# Reading an antibody interface, mutation by mutation

The starting design is an antibody Fv modelled against an antibiotic biosynthesis monooxygenase from Sphingomonadaceae.

Target: MSTTDTQPVYCVAFNIAKPGCEDKLRDALLELVPQVHQEEGFVRYDLHQDLDDPRRFVITEQWRDRATFDAHTCAPLVKVFEAKAGAWIESGFYHPLARIS

Starting design: VH: EVQLQESGPSLVKPSQTLSLTCSVTGDSDKYGAESWIRKFPGNKLEYMGYILFDGETFYHPSLKSRISITRDTSKNQYYLQLNSVTTEDTATYYCARRNLDYWGQGTSVTVSS VL: DIVLTQSPATLSVTPGDSVSLSCRASQSTSGFPHWYQQKSHESPRLLIKYASTRASGIPSRFSGSGSGTDFTLSINSVETEDFGMYFCQQIYAALGTFGGGTKLEIK

Predicted starting complex, target first:
């Protein structure tokens, strides 16, 4: 598995809303998505809602390289989202990925 | 070095469509995205909209009914159309990369009968 | 909608002076404005990202600060090439709005 900074990074990120907070979390995520479009190294940042569980939100991401992905995880925009929406989130996690196909 | 250059008419009559082209050179990023911004007389800037590499567009709500941004990836060109212009659309029009780190030189457009 | 108010509208200074330009947001969000310079007959130039991070190639005499609703661009020892317009931009909305600008001019 390559670890060089020149390789594209993909990510799948999950945010599961507390029961009854689905709409609030959705709206906060919809506000965040277009802000990410201004970040260095941004390629894709697409919000999805699970077809069977309306509390589960998934973002599929692509970044130019590991450095720009890592910068995103600490970006001011992400920290503001976490502060605003954290009370509505039951759990959240993400998986940075290398494409192998 | 990334360079952006706007081209198009400098004079457009009211009710017509303003059409501008942004030509991008020195940028081989296949995921490139481009923005249109205009500066009115009096130095007020307005972010008009942007287009992502796959053609998805985002427009200022006040312009949504009359703006169109498109791209031709084979020419590395981006296009602005603004329909039904009025004298209020008189401005200098800029294209820029989505993150606004590189801007074109701007093209002055006057809307006058 | 977040409105950015820049003040003063015009600031007249002598080269060598140190100055501060204000950008105030209408409401407290995560407001991390970008700052741009536009000299006469030139395109805007990105100076400061996220309130305080200098863009590549920007001289150290430019710095940004602030939080909440109040943000400042500081220029330590203004040089003759610094005269022109300065704009802040909020990045909270996808189509980030710009402040009305401050004109920095020679006294």
């Amino acid at each position: 598995m390559s670890t060089t900074d020149t390789q594209p990074v993909y990510c799948v990120a999950f945010n599961i809303a507390k029961p009854g907070c689905e709409d609030k979390l959705r709206d906060a995520l919809l506000e965040l998505v277009p802000q990410v479009h201004q970040e260095e190294g941004f390629v894709r940042y697409d919000l999805h809602q699970d077809l069977d569980d309306p509390r589960r939100f998934v973002i599929t991401e692509q970044w130019r390289d590991r450095a720009t992905f890592d910068a995103h995880t600490c970006a001011p925009l992400v920290k503001v989202f976490e502060a605003k929406a954290g009370a509505w989130i039951e759990s959240g996690f993400y998986h940075p990925l290398a494409r192998i196909s | 070095e990334v360079q952006l250059q706007e081209s198009g008419p400098s004079l457009v009559k009211p009710s017509q469509t303003l059409s501008l082209t942004c030509s991008v050179t020195g940028d081989s990023d296949k995921y490139g995205a481009e923005s249109w911004i205009r500066k009115f007389p009096g130095n007020k800037l307005e972010y008009m909209g942007y287009i992502l590499f796959d053609g998805e567009t985002f427009y200022h709500p006040s312009l949504k009914s009359r703006i169109s941004i498109t791209r031709d990836t084979s020419k590395n060109q981006y296009y602005l159309q603004l329909n039904s212009v009025t004298t209020e659309d008189t401005a200098t029009y800029y294209c820029a990369r989505r993150n606004l780190d590189y801007w074109g030189q701007g093209t002055s457009v006057t809307v006058s009968s | 909608d977040i409105v950015l108010t820049q003040s003063p509208a015009t600031l007249s200074v002598t080269p060598g002076d140190s100055v501060s330009l204000s950008c105030r947001a209408s409401q407290s969000t995560s407001g991390f404005p970008h700052w741009y310079q536009q000299k006469s007959h030139e395109s805007p130039r990105l100076l400061i990202k996220y309130a305080s991070t200098r863009a590549s190639g920007i001289p150290s005499r430019f710095s940004g600060s602030g939080s909440g609703t109040d943000f400042t661009l500081s220029i330590n020892s203004v040089e003759t090439e610094d005269f022109g317009m300065y704009f802040c931009q909020q990045i909270y909305a996808a189509l980030g709005t710009f402040g009305g600008g401050t004109k920095l001019e020679i006294k």

Numbering runs sequentially along each chain. Heavy CDR-H2 sits against the target's His37 and Phe42 to Arg44, while CDR-H3 meets His37, Gln38 and Glu40. The light chain covers two helical stretches, around target Gln35 and Val80.

Nothing here is measured in a lab: every structure and outcome is computed. Each design is compared with the template, the best so far, and replaces it only if predicted to be better.

## Heavy L52Q and R98L

Heavy Leu52 rests against target Phe42, and heavy Arg98 against His37 and Gln38. Would dropping this pair from the panel mean missing a better binder?

Prediction: No, binding declines sharply.

The model cannot place this design reliably. Either substitution could disrupt the fit, and their effects cannot be separated.

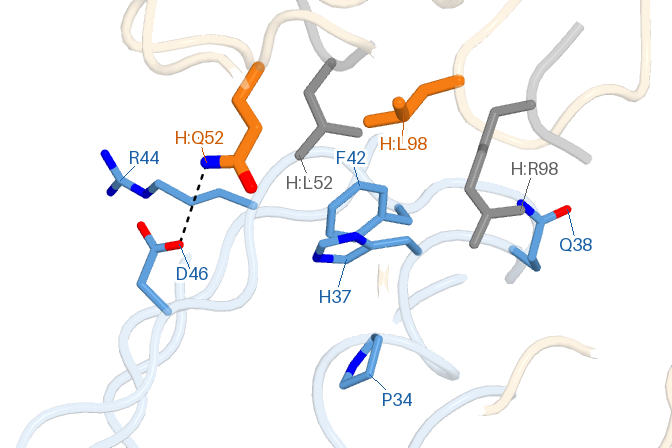
Heavy L52Q and R98L near target His37, Gln38 and Phe42, with old side chains gray, new ones orange and target residues blue. Throughout, dashed lines are the polar contacts of just the one model drawn; the text goes by what most predictions agree on, which may be fewer bonds.

## Heavy F58K and light A93F

Heavy Phe58 leans on target His37, while light Ala93 grazes Gln38. How would a binder carrying both mutations fare?

Prediction: Likely worse than the template.

Neither new side chain finds a lasting partner. Heavy Arg98 gains a hydrogen bond to His37 but leaves Gln38. Lost aromatic packing is a plausible cause, though A93F may contribute.

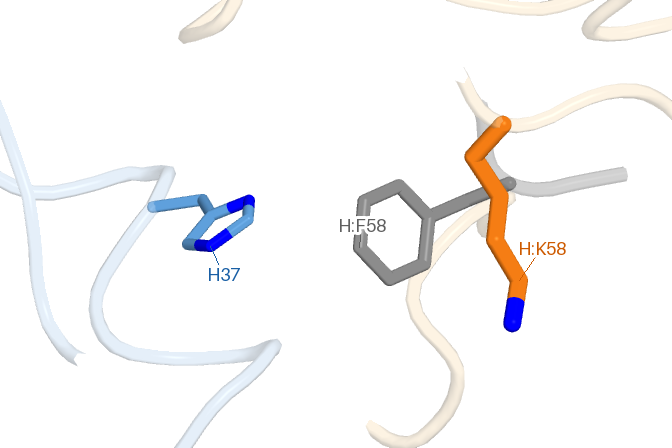
Heavy F58K beside target His37.

## Heavy E34R

Heavy Glu34, in CDR-H1, has no stable contact with the target. Does arginine make a stronger binder or a weaker one?

Prediction: A stronger one, and the new template.

Arg34 makes no stable contact either. Elsewhere, salt bridges form from heavy Asp29 to target Arg64 and from heavy Arg97 to Glu40, while some packing on Val43 and Pro34 disappears. The benefit seems indirect, perhaps through local charge or loop shape.

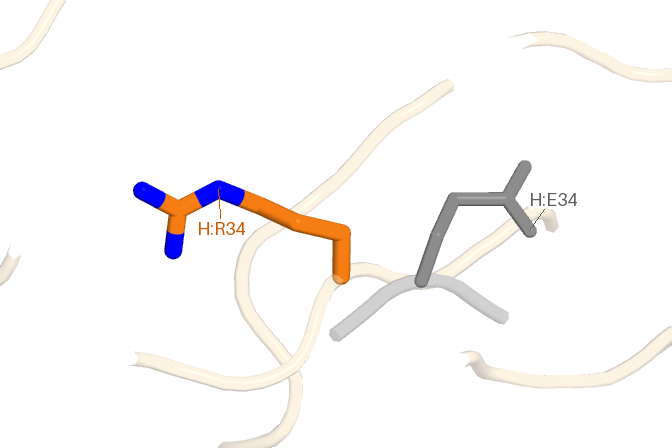
Heavy E34R, with no target residue close enough to draw.

## Light I91V and Y92N

In CDR-L3, Ile91 packs and hydrogen-bonds with target Gln38, and Tyr92 bonds to Glu31 and Gln35. Gain, loss or wash?

Prediction: A wash.

Val91 keeps both interactions, but Asn92 only brushes its neighbors, and CDR-H3 loses favorable and unfavorable contacts with target Glu40. The tyrosine appears dispensable.

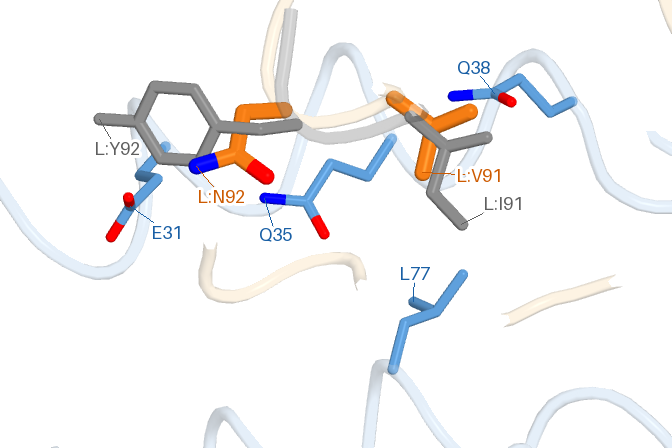
Light I91V and Y92N near target Glu31, Gln35 and Gln38.

## Heavy L52R

Heavy Leu52 supplies a nonpolar surface for target Phe42. If I skip arginine here, do I miss a better binder?

Prediction: No, binding falls steeply.

No convincing pose emerges. Leucine probably suits this aromatic neighbor better than a long, charged side chain does, which would also fit the earlier result involving glutamine.

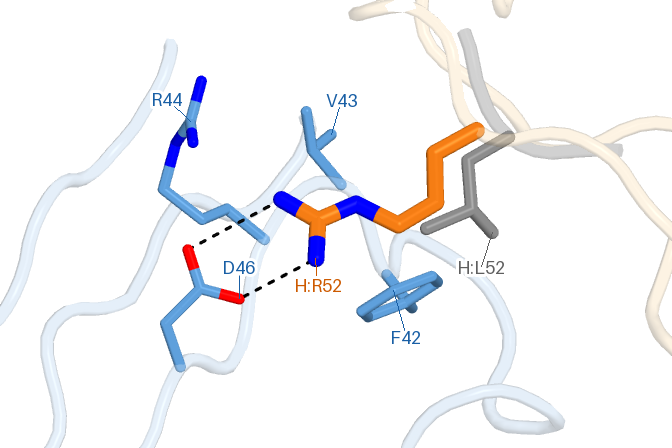
Heavy L52R near target Phe42, Val43, Arg44 and Asp46.

## Heavy D54N and light Y92L

Heavy Asp54 forms a salt bridge with target Arg44, and light Tyr92 engages Glu31 and Gln35. How would the binder do with both replaced?

Prediction: Likely on par with the template.

Asn54 loses the bridge and Leu92 makes only glancing contact. The bridges to target Arg64 and Glu40 also go. New contacts with Pro34 and Leu77 may compensate.

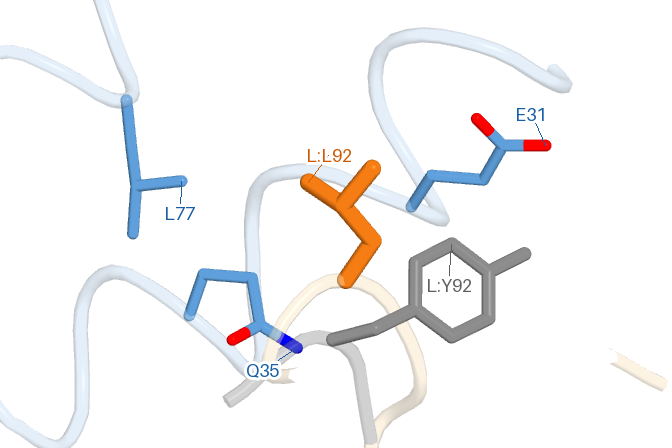
Light Y92L near target Glu31, Gln35 and Leu77.

## Heavy F58S

Heavy Phe58 lays its ring against target His37. Is the serine version stronger or weaker?

Prediction: Much weaker.

The model no longer settles on a trustworthy pose. With nothing else mutated, this points to position 58 as an anchor, probably because a broad ring covers the histidine as little serine cannot.

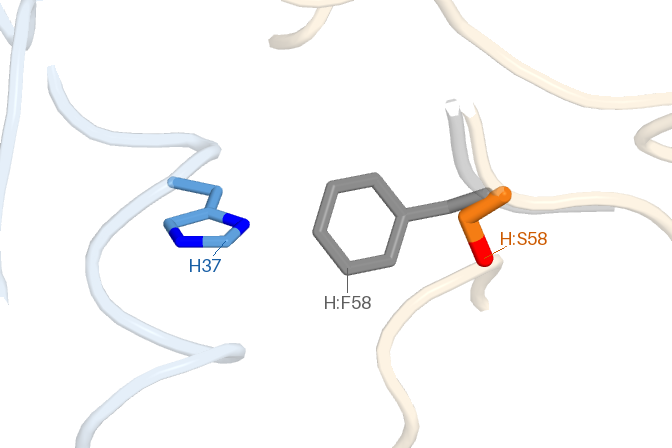
Heavy F58S, laid onto the earlier design's pose, beside target His37.

## Heavy E56R and light F32L

Heavy Glu56 pairs with target Arg44, and light Phe32 now only skims Val80. Quick check: gain, loss or wash?

Prediction: A gain, so both mutations join the template.

Arg56 bridges to Asp46 on a target strand, despite the like charge of nearby Arg44. Leu32 nestles against Pro76 and Val80, and heavy Arg98 bonds to the Pro34 backbone, though a few other contacts fade. The new charge pairing, the nonpolar fit or both could be responsible.

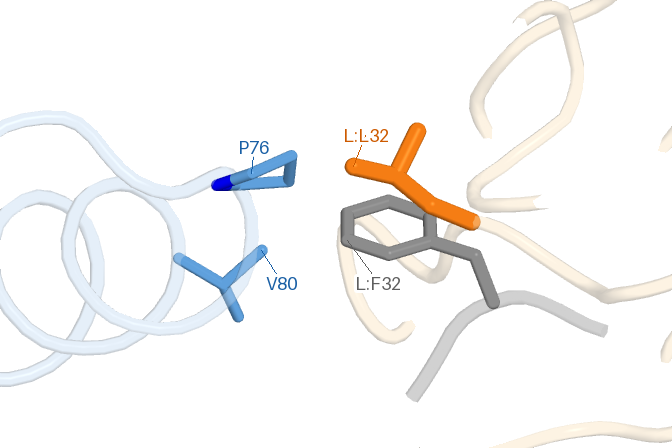
Light F32L beside target Pro76 and Val80.

## Light A93K and L95P

In CDR-L3, Ala93 just reaches target Gln35, and Leu95 has no regular partner. Would leaving this pair out cost me a better binder?

Prediction: No, it binds about the same.

Neither replacement holds on to the target, which may explain the tolerance. Light Ile91 regains packing on Gln38, while heavy Arg98 loses its bond to Pro34.

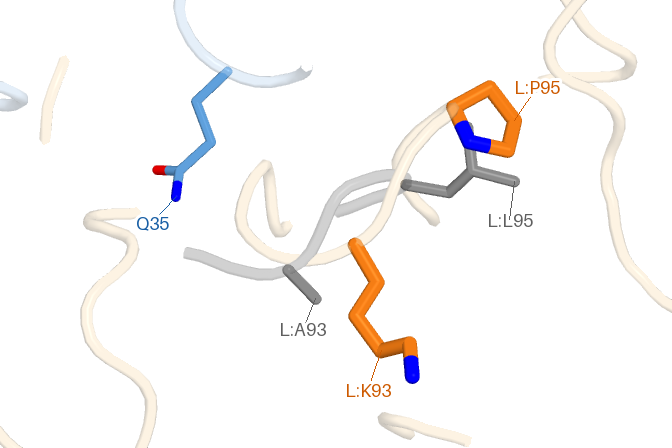
Light A93K and L95P near target Gln35.

## Heavy Y50N and F58H

Heavy Tyr50 and Phe58 both press on target His37, and the tyrosine also hydrogen-bonds to it. How would smaller, polar residues fare?

Prediction: Likely far worse than the template.

Both positions disengage, the pose shifts, and heavy Leu52 comes away from His37 and Phe42. The cluster around the histidine seems to position the antibody, although Tyr50's own share is unresolved.

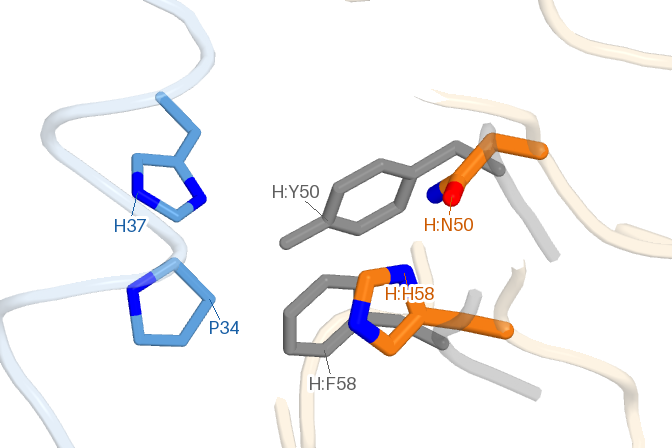
Heavy Y50N and F58H near target Pro34 and His37.

## Heavy F53H and light Y92R

Heavy Phe53 currently has no consistent target contact. Light Tyr92 packs on target Glu31 and hydrogen-bonds to it and Lys84. Stronger or weaker with these mutations?

Prediction: Stronger, and this design becomes the template.

His53 packs on target Val43 and hydrogen-bonds to its backbone, which phenylalanine's side chain cannot do. Arg92 forms a salt bridge with Glu31, albeit close to positive Lys84. Either could explain the improvement.

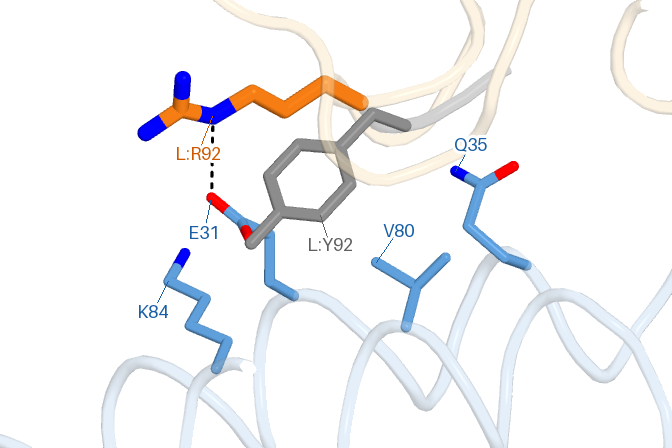
Light Y92R among target Glu31, Gln35, Val80 and Lys84.

## Light A93K and G96W

Light Ala93 now has a backbone hydrogen bond with target Gln35, while light Gly96 makes no lasting contact. Is the pair a gain, loss or wash?

Prediction: A large loss.

Lys93 lies against target Glu31 and Trp96 against Pro34, but light Ile91 loses its bond to Gln35. Despite the added packing, a bulky ring replacing flexible glycine may distort CDR-L3.

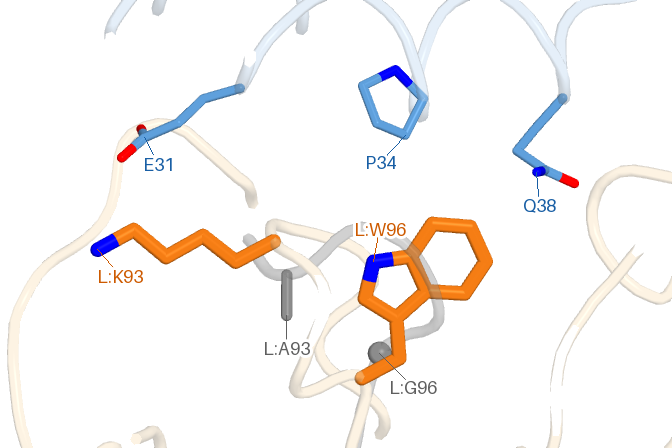
Light A93K and G96W near target Glu31, Pro34 and Gln38.

## Light A93K

Here light Ala93, with its backbone bond to target Gln35, changes alone. Would passing over it mean missing a better binder?

Prediction: No, binding is essentially unchanged.

Lys93 keeps the bond, so this side chain seems to matter little. That implicates G96W, alone or in combination, in the previous loss.

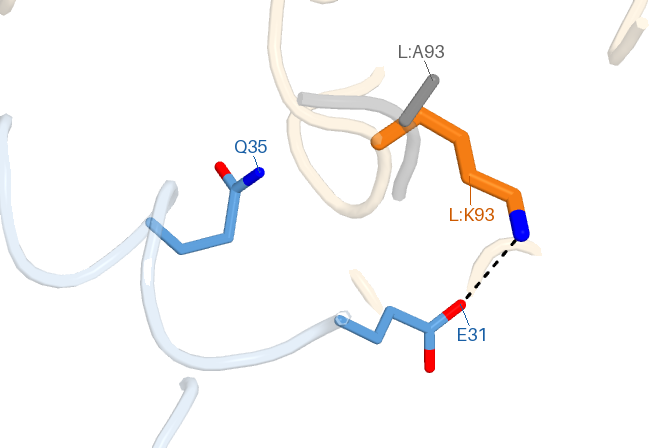
Light A93K near target Glu31 and Gln35.

## Light I91V and G96W

Light Ile91 has a backbone bond with target Gln35, and light Gly96 has no steady partner. How would this combination compare?

Prediction: Likely much worse than the template.

The pose moves. Val91 merely packs on Gln35, Trp96 skims Pro34 and Gln38, and hydrogen bonds to both of those target residues vanish. Since I91V was tolerated in an earlier pair, tryptophan is again the likelier cause.

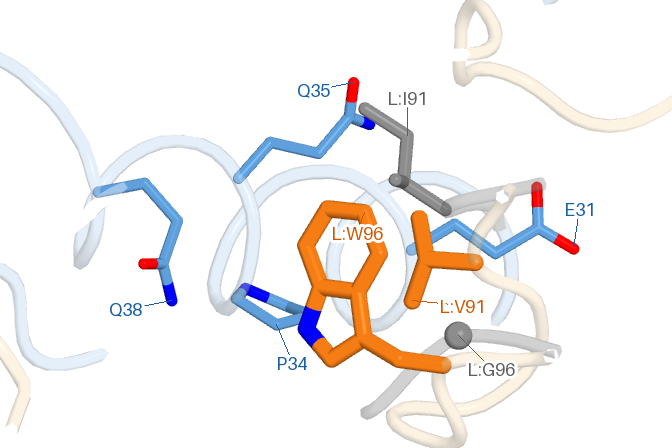
Light I91V and G96W near target Pro34, Gln35 and Gln38, with the old binder laid onto the new pose.

## Heavy R56S and F58L

Heavy Arg56 bridges to target Asp46, and heavy Phe58 covers His37. Do serine and leucine make a stronger binder or a weaker one?

Prediction: A far weaker one.

Ser56 loses the bridge, Leu58 only grazes target Pro34, and heavy His53 gives up its bond to Val43. Leucine may be a poor stand-in for the ring, but the missing charge could matter too.

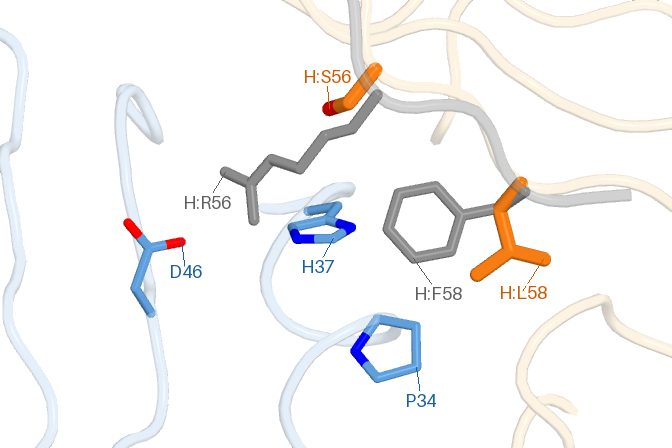
Heavy R56S and F58L near target Pro34, His37 and Asp46.

## Light S30Y and R92K

Light Ser30 hydrogen-bonds to target Glu31, which also forms a salt bridge with light Arg92. Gain, loss or wash?

Prediction: A wash.

Tyr30 packs against target Val80 and Lys84. Lys92 rests on Glu31 without the bridge and makes a backbone bond with Gln35, as light Ile91 loses its own. These exchanges apparently balance.

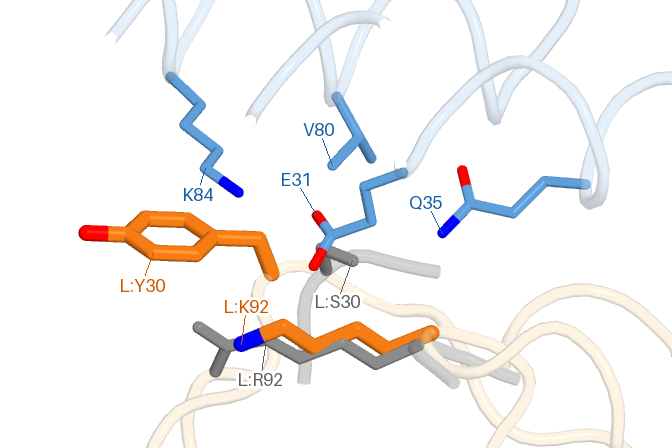
Light S30Y and R92K among target Glu31, Gln35, Val80 and Lys84.

## What this target wants

The best design carries heavy E34R, F53H and E56R with light F32L and Y92R. It is predicted to bind far better than the start, with a confidently modelled interface.

Final design: VH: EVQLQESGPSLVKPSQTLSLTCSVTGDSDKYGARSWIRKFPGNKLEYMGYILHDGRTFYHPSLKSRISITRDTSKNQYYLQLNSVTTEDTATYYCARRNLDYWGQGTSVTVSS VL: DIVLTQSPATLSVTPGDSVSLSCRASQSTSGLPHWYQQKSHESPRLLIKYASTRASGIPSRFSGSGSGTDFTLSINSVETEDFGMYFCQQIRAALGTFGGGTKLEIK

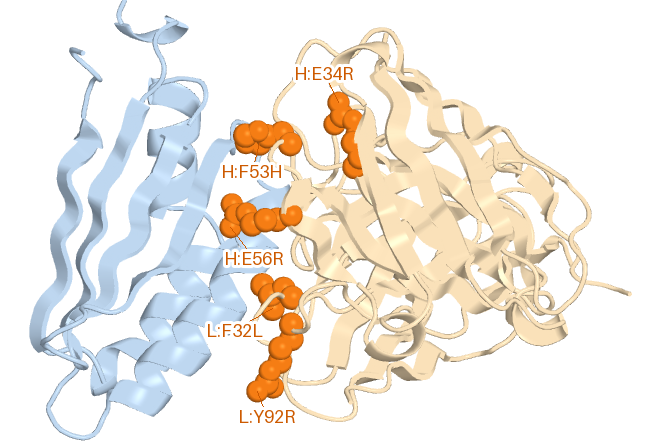
The final complex, with the target pale blue, the binder pale orange and side chains that differ from the start as orange spheres.

The predictions favor keeping heavy Tyr50, Leu52 and Phe58 around target His37 and Phe42. Evidence is clearest for nonpolar leucine at 52 and phenylalanine at 58. Heavy Arg98 lies along the target's Pro34 to Gln38 helix, while CDR-L3 holds Gln35 through backbone bonds.

Around that core, the favored designs offer positive side chains to target acids: heavy Arg56 to Asp46 and light Arg92 to Glu31. They also place hydrogen-bonding heavy His53 at Val43 and nonpolar light Leu32 near Val80. These four arrived in pairs, so their individual value is uncertain. Heavy Arg34 helps on its own, apparently indirectly.

Light positions 92 and 93 look forgiving. The predictions argue against putting glutamine or arginine at heavy 52, replacing heavy Phe58, or crowding light Gly96's place with tryptophan.